# A two-helix minibinder for a hemolysin-type repeat protein

A phenylalanine sits at the very end of our target's chain, at the edge of a binding site built mostly from strands. The target is a hemolysin-type calcium-binding repeat-containing protein from Streptomyces, possibly just one domain of it. All structures and outcomes here came from models, and none has been checked at the bench.

The target: MKIVSTLLKRAAGPVLVAGLVVTSSATPAAAAQPPGSTAFRIFGGLVGLQARTGVNNVVTASTSTGRLILTDTTGIAIGPGCTRVDANTADCGSAATVTRLAVQLGDGNDSFDGSTANVSTTADAGTGTDSVKTNGRSDTVGVEDNTGGDTVDCGGGTDTVFADSGDTITNCERRF

The starting binder, 64 residues long: SSSSESEELDAEALAKAFEKMVDDFEKALDNADNEEDKKKIAKAFMKDFKKIFKKMIAAIEASS

Computed backbone of the complex, before any changes:
Amino acid sequence: MKIVSTLLKRAAGPVLVAGLVVTSSATPAAAAQPPGSTAFRIFGGLVGLQARTGVNNVVTASTSTGRLILTDTTGIAIGPGCTRVDANTADCGSAATVTRLAVQLGDGNDSFDGSTANVSTTADAGTGTDSVKTNGRSDTVGVEDNTGGDTVDCGGGTDTVFADSGDTITNCERRF
Amino acid sequence: SSSSESEELDAEALAKAFEKMVDDFEKALDNADNEEDKKKIAKAFMKDFKKIFKKMIAAIEASS
């Protein structure tokens, strides 16, 4: 693997460059990074997102044209009940019939912005330094990981947060 | 049809259990009269959320 600049158009497979990992693939078969999370919708109205271990996820949830849309800049796998919009975007069906959004961000320094989703959300940010925004519904957020540094904005509604003493919490009505 | 595949990991049953768990949690918090009981309720909820979420993922992966 010593030829660097002459493989611009070949499949990424056996070609690696010393130093920084450079995916030089120009083909569709190149370098599918493992998705950073998986989106799913089960039994009518429960939409969920599970982050993959070892990823710093950047997740949004929104209602767009009547659909519940989940994004993750680290890539999103499409589970049951959702359909793919692109590598980073899942359409999880009619927003009118979503009853809850459940999110597990796992480890890593994660960000979740659900401020425009318009659905009651339960989010566990897990470990790491995380940033969570929820919406105007009644939401529940966990950022308790025995270390401070997390930021939560619960938005409107009556919200519950589980946090450590070093976390920054705004607009949350019940802090534990 | 027979529920020969992972009936305890049925995604439908788990989704219903999750909705009930959230509803029960909010009712319990509203009915609690002191902060110590609220903390117990909140701690139990977060534990149960992590458990049921893991079961939902396992059920989804088993049926894929």

The binder met the site with two helices. Each design carried several substitutions, always in the binder, and was compared with the best so far, which we will call the reference.

## Glutamate 19 to phenylalanine, lysine 39 to arginine, methionine 46 to phenylalanine

This design outperformed the start in silico and became the reference. On the first helix, position 19 traded a salt bridge with the target's Arg100 and a hydrogen bond to Thr99 for packing against Gly44 and Leu46. On the second, Arg39 hydrogen-bonded to the target's backbone at Ala163 and Phe176, while Phe46 extended methionine's reach to Thr140 and Val141. A flat ring plausibly suits this surface, where the target's Gly142 leaves room, but the three substitutions shared the credit.

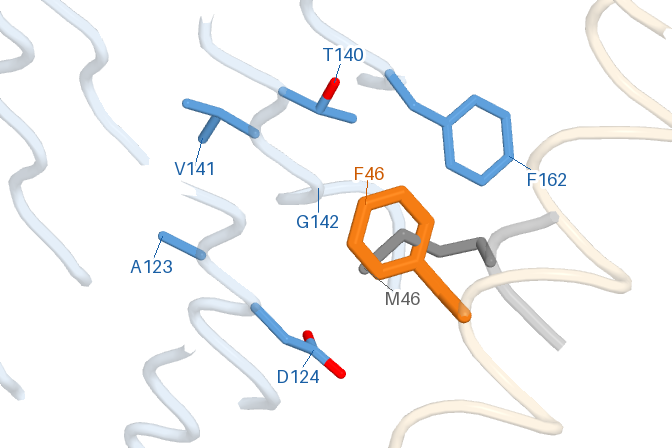
Methionine 46 to phenylalanine near the target's Asp124, Thr140, Gly142 and Phe162, with the old side chain gray, the new one orange and target residues blue. Here and below, any dashes link polar atoms that lie close in one sampled model; the description keeps to bonds found in a majority of the models.

## Alanine 15 to leucine, phenylalanine 46 to histidine, phenylalanine 53 to tyrosine

Predicted affinity fell sharply, and the binder could not be placed reliably. Ala15 had rested against the target's Ile42 and Phe43, Phe46 against Phe162, and Phe53, farther along the second helix, against Phe40 and Ala102. Added bulk or polarity could have disturbed any of these patches.

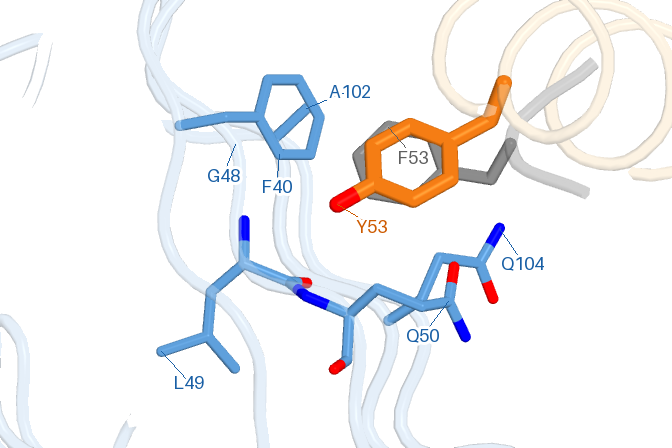
Phenylalanine 53 to tyrosine, with the target's Phe40, Gln50, Ala102 and Gln104.

## Glutamate 12 to lysine, glutamate 35 to lysine, isoleucine 57 to methionine

The design ran level with the reference in silico and was set aside. Both lysines kept the glutamates' partners, the target's Phe43 for position 12 and Phe176 for position 35, suggesting that charge mattered little there. Late in the second helix, Met57 covered Thr38, Phe40 and Gln50, as isoleucine had.

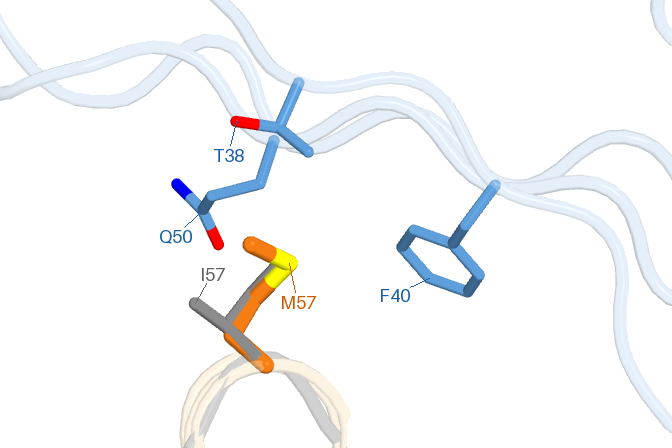
Isoleucine 57 to methionine beside the target's Thr38, Phe40 and Gln50.

## Alanine 11 to glycine, glutamate 12 to asparagine, phenylalanine 19 to proline, methionine 56 to leucine

Together these lowered predicted affinity. Gly11 grazed the target's Ile42 much as alanine had, but Asn12 let go of Phe43, Pro19 left Gly44 and Leu46, and Leu56 also fell short of the target's Leu46. Glycine and proline may additionally have destabilized the first helix.

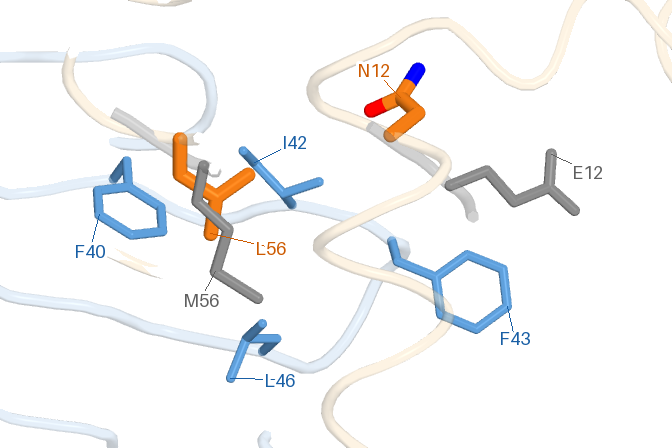
Methionine 56 to leucine and glutamate 12 to asparagine, with the target's Phe40, Ile42, Phe43 and Leu46.

## Phenylalanine 19 to glutamine, isoleucine 57 to valine

This pair underperformed in silico. Gln19 only brushed the target's Thr99 and Arg100, abandoning the ring's packing on Gly44 and Leu46. The shorter Val57 kept Phe40 but lost Thr38 and Gln50. Thinner packing on either helix could explain the decline.

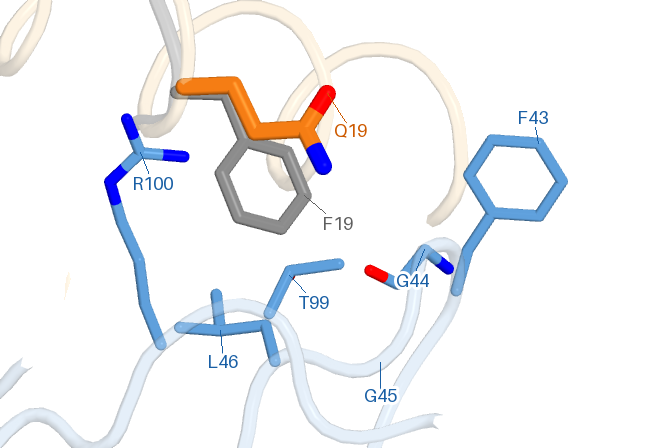
Phenylalanine 19 to glutamine near the target's Gly44, Leu46, Thr99 and Arg100.

## Glutamate 12 to arginine, alanine 15 to glycine, glutamate 26 to tyrosine

Predicted affinity hardly moved, so the reference stayed. Along the first helix, Arg12 still lay against the target's Phe43, while Gly15 drew back from Ile42 and Phe43. Tyr26 exchanged a salt bridge with Arg100 for a hydrogen bond to Thr140, so gains and losses may have cancelled.

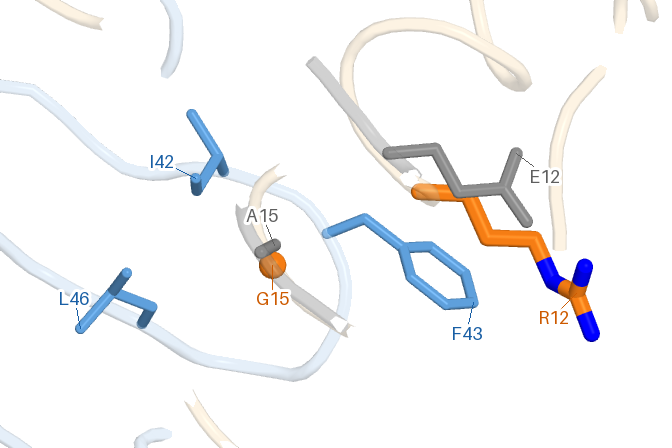
Alanine 15 to glycine and glutamate 12 to arginine beside the target's Ile42, Phe43 and Leu46.

## Valine 22 to arginine, alanine 42 to glutamate

The design underperformed badly in silico, with no trustworthy binding arrangement. The binder's Val22 had packed against the target's Arg100, and its Ala42 against Phe162. An arginine facing another arginine might be repelled, and a glutamate pressed onto a ring would have to shed water. Either could have been responsible.

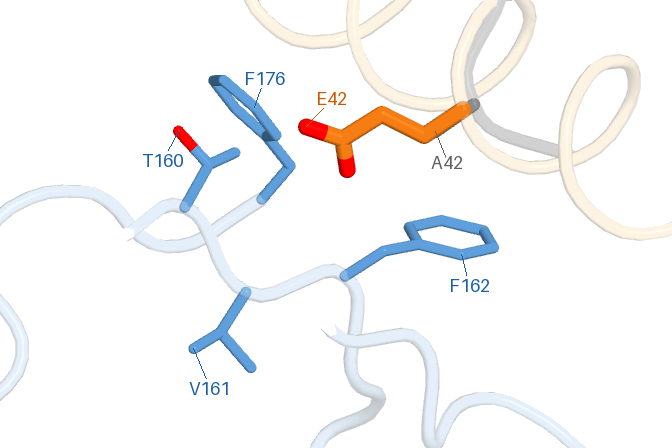
Alanine 42 to glutamate, laid onto the earlier design's pose, near the target's Thr160, Phe162 and Phe176.

## Lysine 43 to phenylalanine, phenylalanine 46 to tyrosine

Down went the predicted affinity. Position 43 had no lasting target contact with either side chain, which pointed suspicion at position 46. Tyrosine hydrogen-bonded to the target's Asp124 and reached Glu144, but left Thr140, Val141 and Phe162. The binder's Lys50 also lost its salt bridge with Asp124. The new hydrogen bond apparently did not repay these losses.

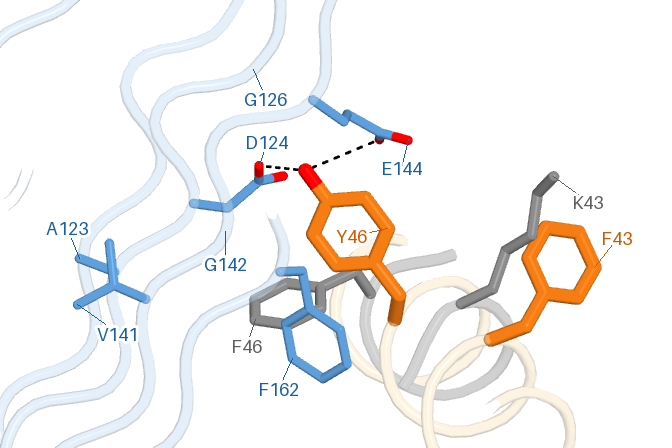
Phenylalanine 46 to tyrosine and lysine 43 to phenylalanine, with the target's Asp124, Gly142, Glu144 and Phe162.

## Lysine 16 to methionine, isoleucine 57 to leucine, isoleucine 60 to alanine

In silico this was a draw, and the reference was kept. Met16 slipped off the target's Phe43 and Leu57 off Thr38, while Ala60 still reached Phe40 and Pro80. The far end of the second helix seemed to tolerate a smaller side chain.

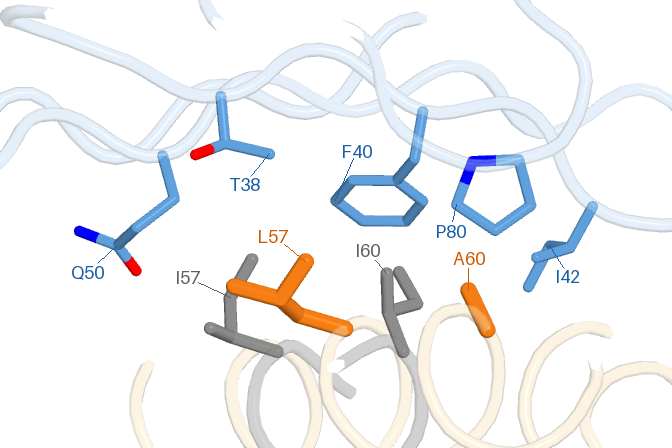
Isoleucine 57 to leucine and isoleucine 60 to alanine near the target's Thr38, Phe40, Gln50 and Pro80.

## Alanine 42 to valine, lysine 54 to asparagine, methionine 56 to isoleucine, isoleucine 57 to methionine

Predicted affinity rose, and all four second-helix substitutions entered the reference. Val42 added the target's Phe176 to alanine's contact with Phe162, and Asn54 hydrogen-bonded to Gln104, where lysine had held nothing steadily. Ile56 kept Phe40 and Ile42 but lost Leu46, and Met57 retained isoleucine's partners. The new contacts at 42 and 54 were plausible contributors, although neither was tested alone.

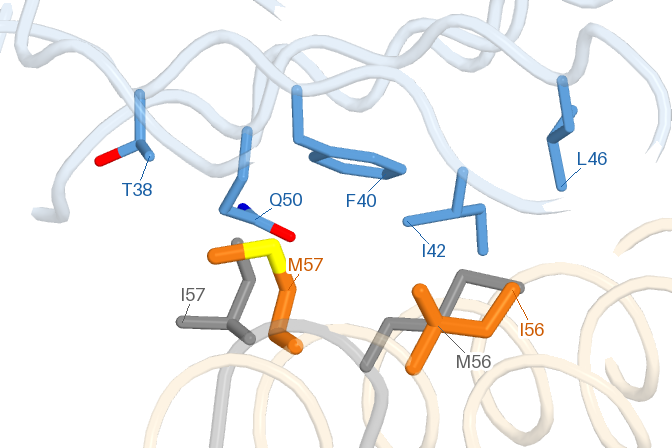
Isoleucine 57 to methionine and methionine 56 to isoleucine, with the target's Thr38, Phe40, Ile42, Leu46 and Gln50.

## Alanine 15 to isoleucine, phenylalanine 53 to histidine

Against the new reference, this design underperformed in silico. Ile15 kept alanine's partners, though the neighboring Lys16 lost the target's Phe43, perhaps through crowding. His53 hydrogen-bonded to Gln50 but gave up Gly48 and Leu49. As with tyrosine, a more polar ring may have been unwelcome there, but both designs also enlarged position 15.

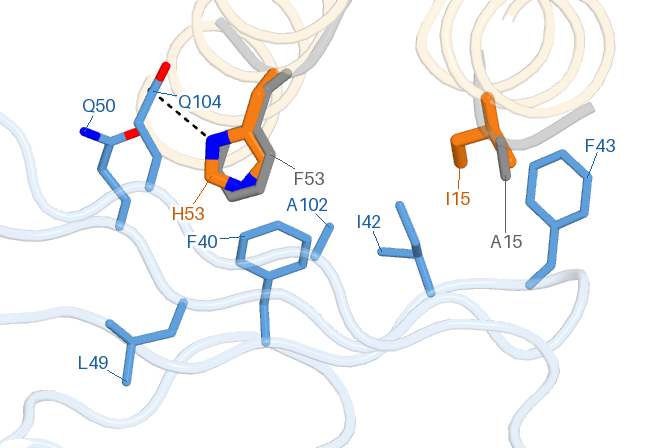
Phenylalanine 53 to histidine and alanine 15 to isoleucine, with the target's Phe40, Ile42, Phe43, Gln50 and Gln104.

## Glutamate 12 to methionine, arginine 39 to phenylalanine

Predicted affinity held steady, and neither substitution was kept. Met12 took over the contact with the target's Phe43. Phe39 still packed against Phe162 and Phe176, without arginine's salt bridge to Glu144 or its backbone hydrogen bond to Phe176. Those polar links therefore looked replaceable.

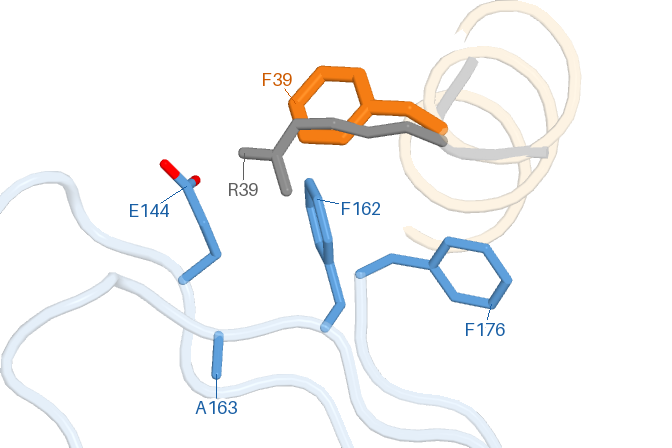
Arginine 39 to phenylalanine beside the target's Glu144, Phe162 and Phe176.

## Glutamate 12 to lysine, phenylalanine 18 to methionine, lysine 50 to arginine, isoleucine 60 to valine

The design matched the reference in silico without displacing it. Lys12 stayed on the target's Phe43. Met18 kept Leu46 but lost Arg100 and Ala102, and Val60 lost Ile42. Arg50 formed a salt bridge with Asp124, possibly offsetting the reduced packing.

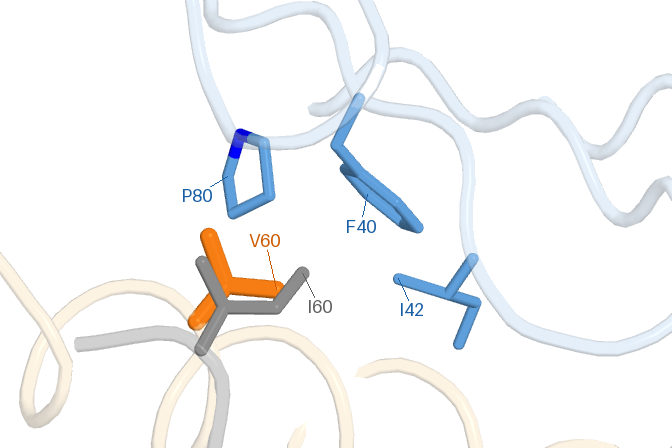
Isoleucine 60 to valine near the target's Phe40, Ile42 and Pro80.

## Phenylalanine 25 to valine, phenylalanine 53 to isoleucine

There was little change in predicted affinity, and the reference stood. Val25, on the first helix, no longer reached the target's Thr140, and Ile53 only skimmed Phe40, Gln50, Ala102 and Gln104. The contacts did not explain why this cost so little, but neither ring appeared essential.

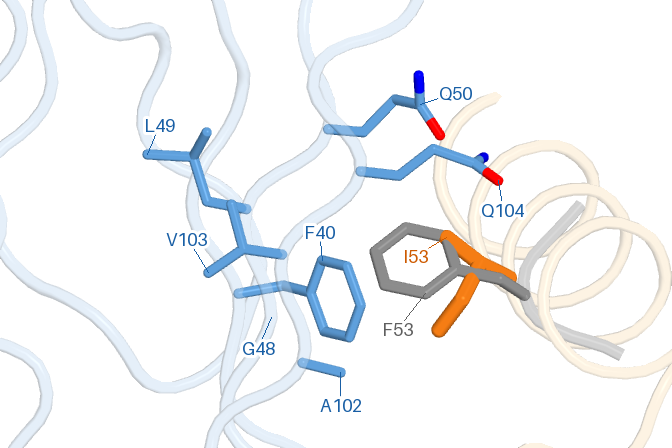
Phenylalanine 53 to isoleucine, with the target's Phe40, Gln50, Ala102 and Gln104.

## Alanine 11 to leucine, phenylalanine 53 to methionine

This pair outperformed the reference in silico and replaced it. Leu11 made only glancing contact with the target's Ile42 and Pro80. Met53 kept Phe40, Ala102 and Gln104 while releasing Gly48, Leu49 and Gln50. Contacts alone did not account for the gain; a flexible nonpolar chain may have fitted more easily, or leucine may have helped.

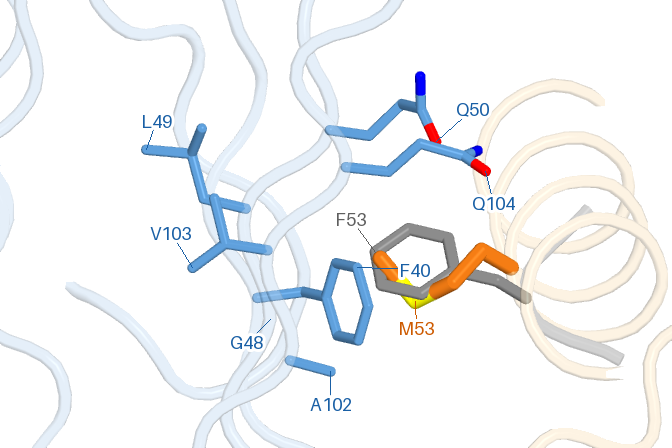
Phenylalanine 53 to methionine among the target's Phe40, Gln50, Ala102 and Gln104.

## Lysine 16 to methionine, phenylalanine 18 to leucine, phenylalanine 19 to tryptophan, phenylalanine 46 to leucine

Predicted affinity fell, and the substitutions were discarded. Met16 stayed on the target's Phe43, but Leu18 lost Arg100 and Ala102. Trp19 hydrogen-bonded to Thr99 and reached Phe43 while leaving Leu46 and Arg100. The binder's new Leu46 retained only Gly142 and Phe162. Losing the broad coverage of these phenylalanines was a likely cause.

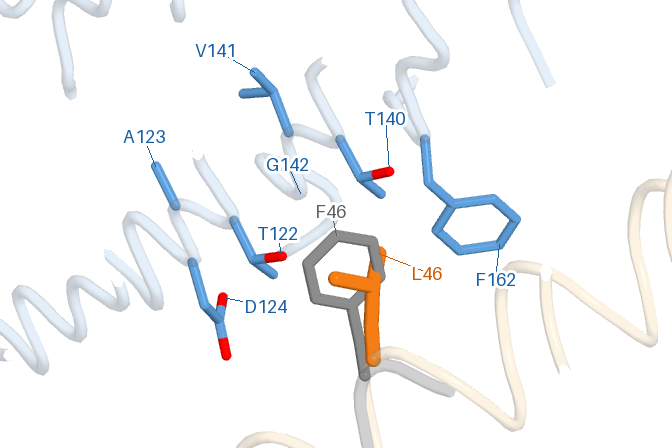
Phenylalanine 46 to leucine near the target's Asp124, Thr140, Gly142 and Phe162.

## What this target wants

The best design was the one that introduced Leu11 and Met53. It far outperformed the start in silico, with a confidently modelled interface.

Its sequence: SSSSESEELDLEALAKAFFKMVDDFEKALDNADNEEDKRKIVKAFFKDFKKIMNKIMAAIEASS

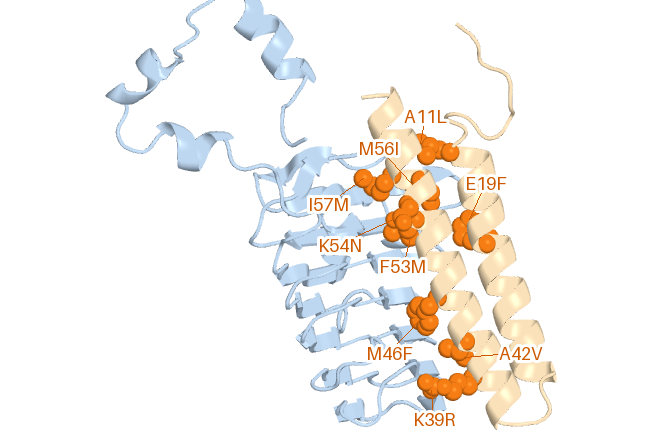
The whole final complex, with the target pale blue, the binder pale orange and side chains that differ from the start as orange spheres.

The predictions favored broad nonpolar packing, with the caution that substitutions always came in groups. They favored phenylalanine at binder position 46, over the target's Gly142 and Phe162, and at 19, against its Gly44 and Leu46. Every design replacing either ring underperformed in silico. The binder's Phe18 and Phe49 covered the area around Ala102, and its Phe45 lay on Thr122 and Thr140.

Around the target's Phe40, the models favored methionine at binder position 53, with nonpolar chains at 56, 57 and 60, and Asn54 reaching Gln104. Compact residues suited the tighter spots: alanine at 15 and valine at 22 and 42. Position 12 accepted long side chains whatever their charge, and position 39 took arginine or phenylalanine against the target's terminal Phe176.

The predictions argued against charges at 22 and 42, bulk at 15, proline within the first helix, and polar rings at 46 or 53, even where those rings offered a new hydrogen bond.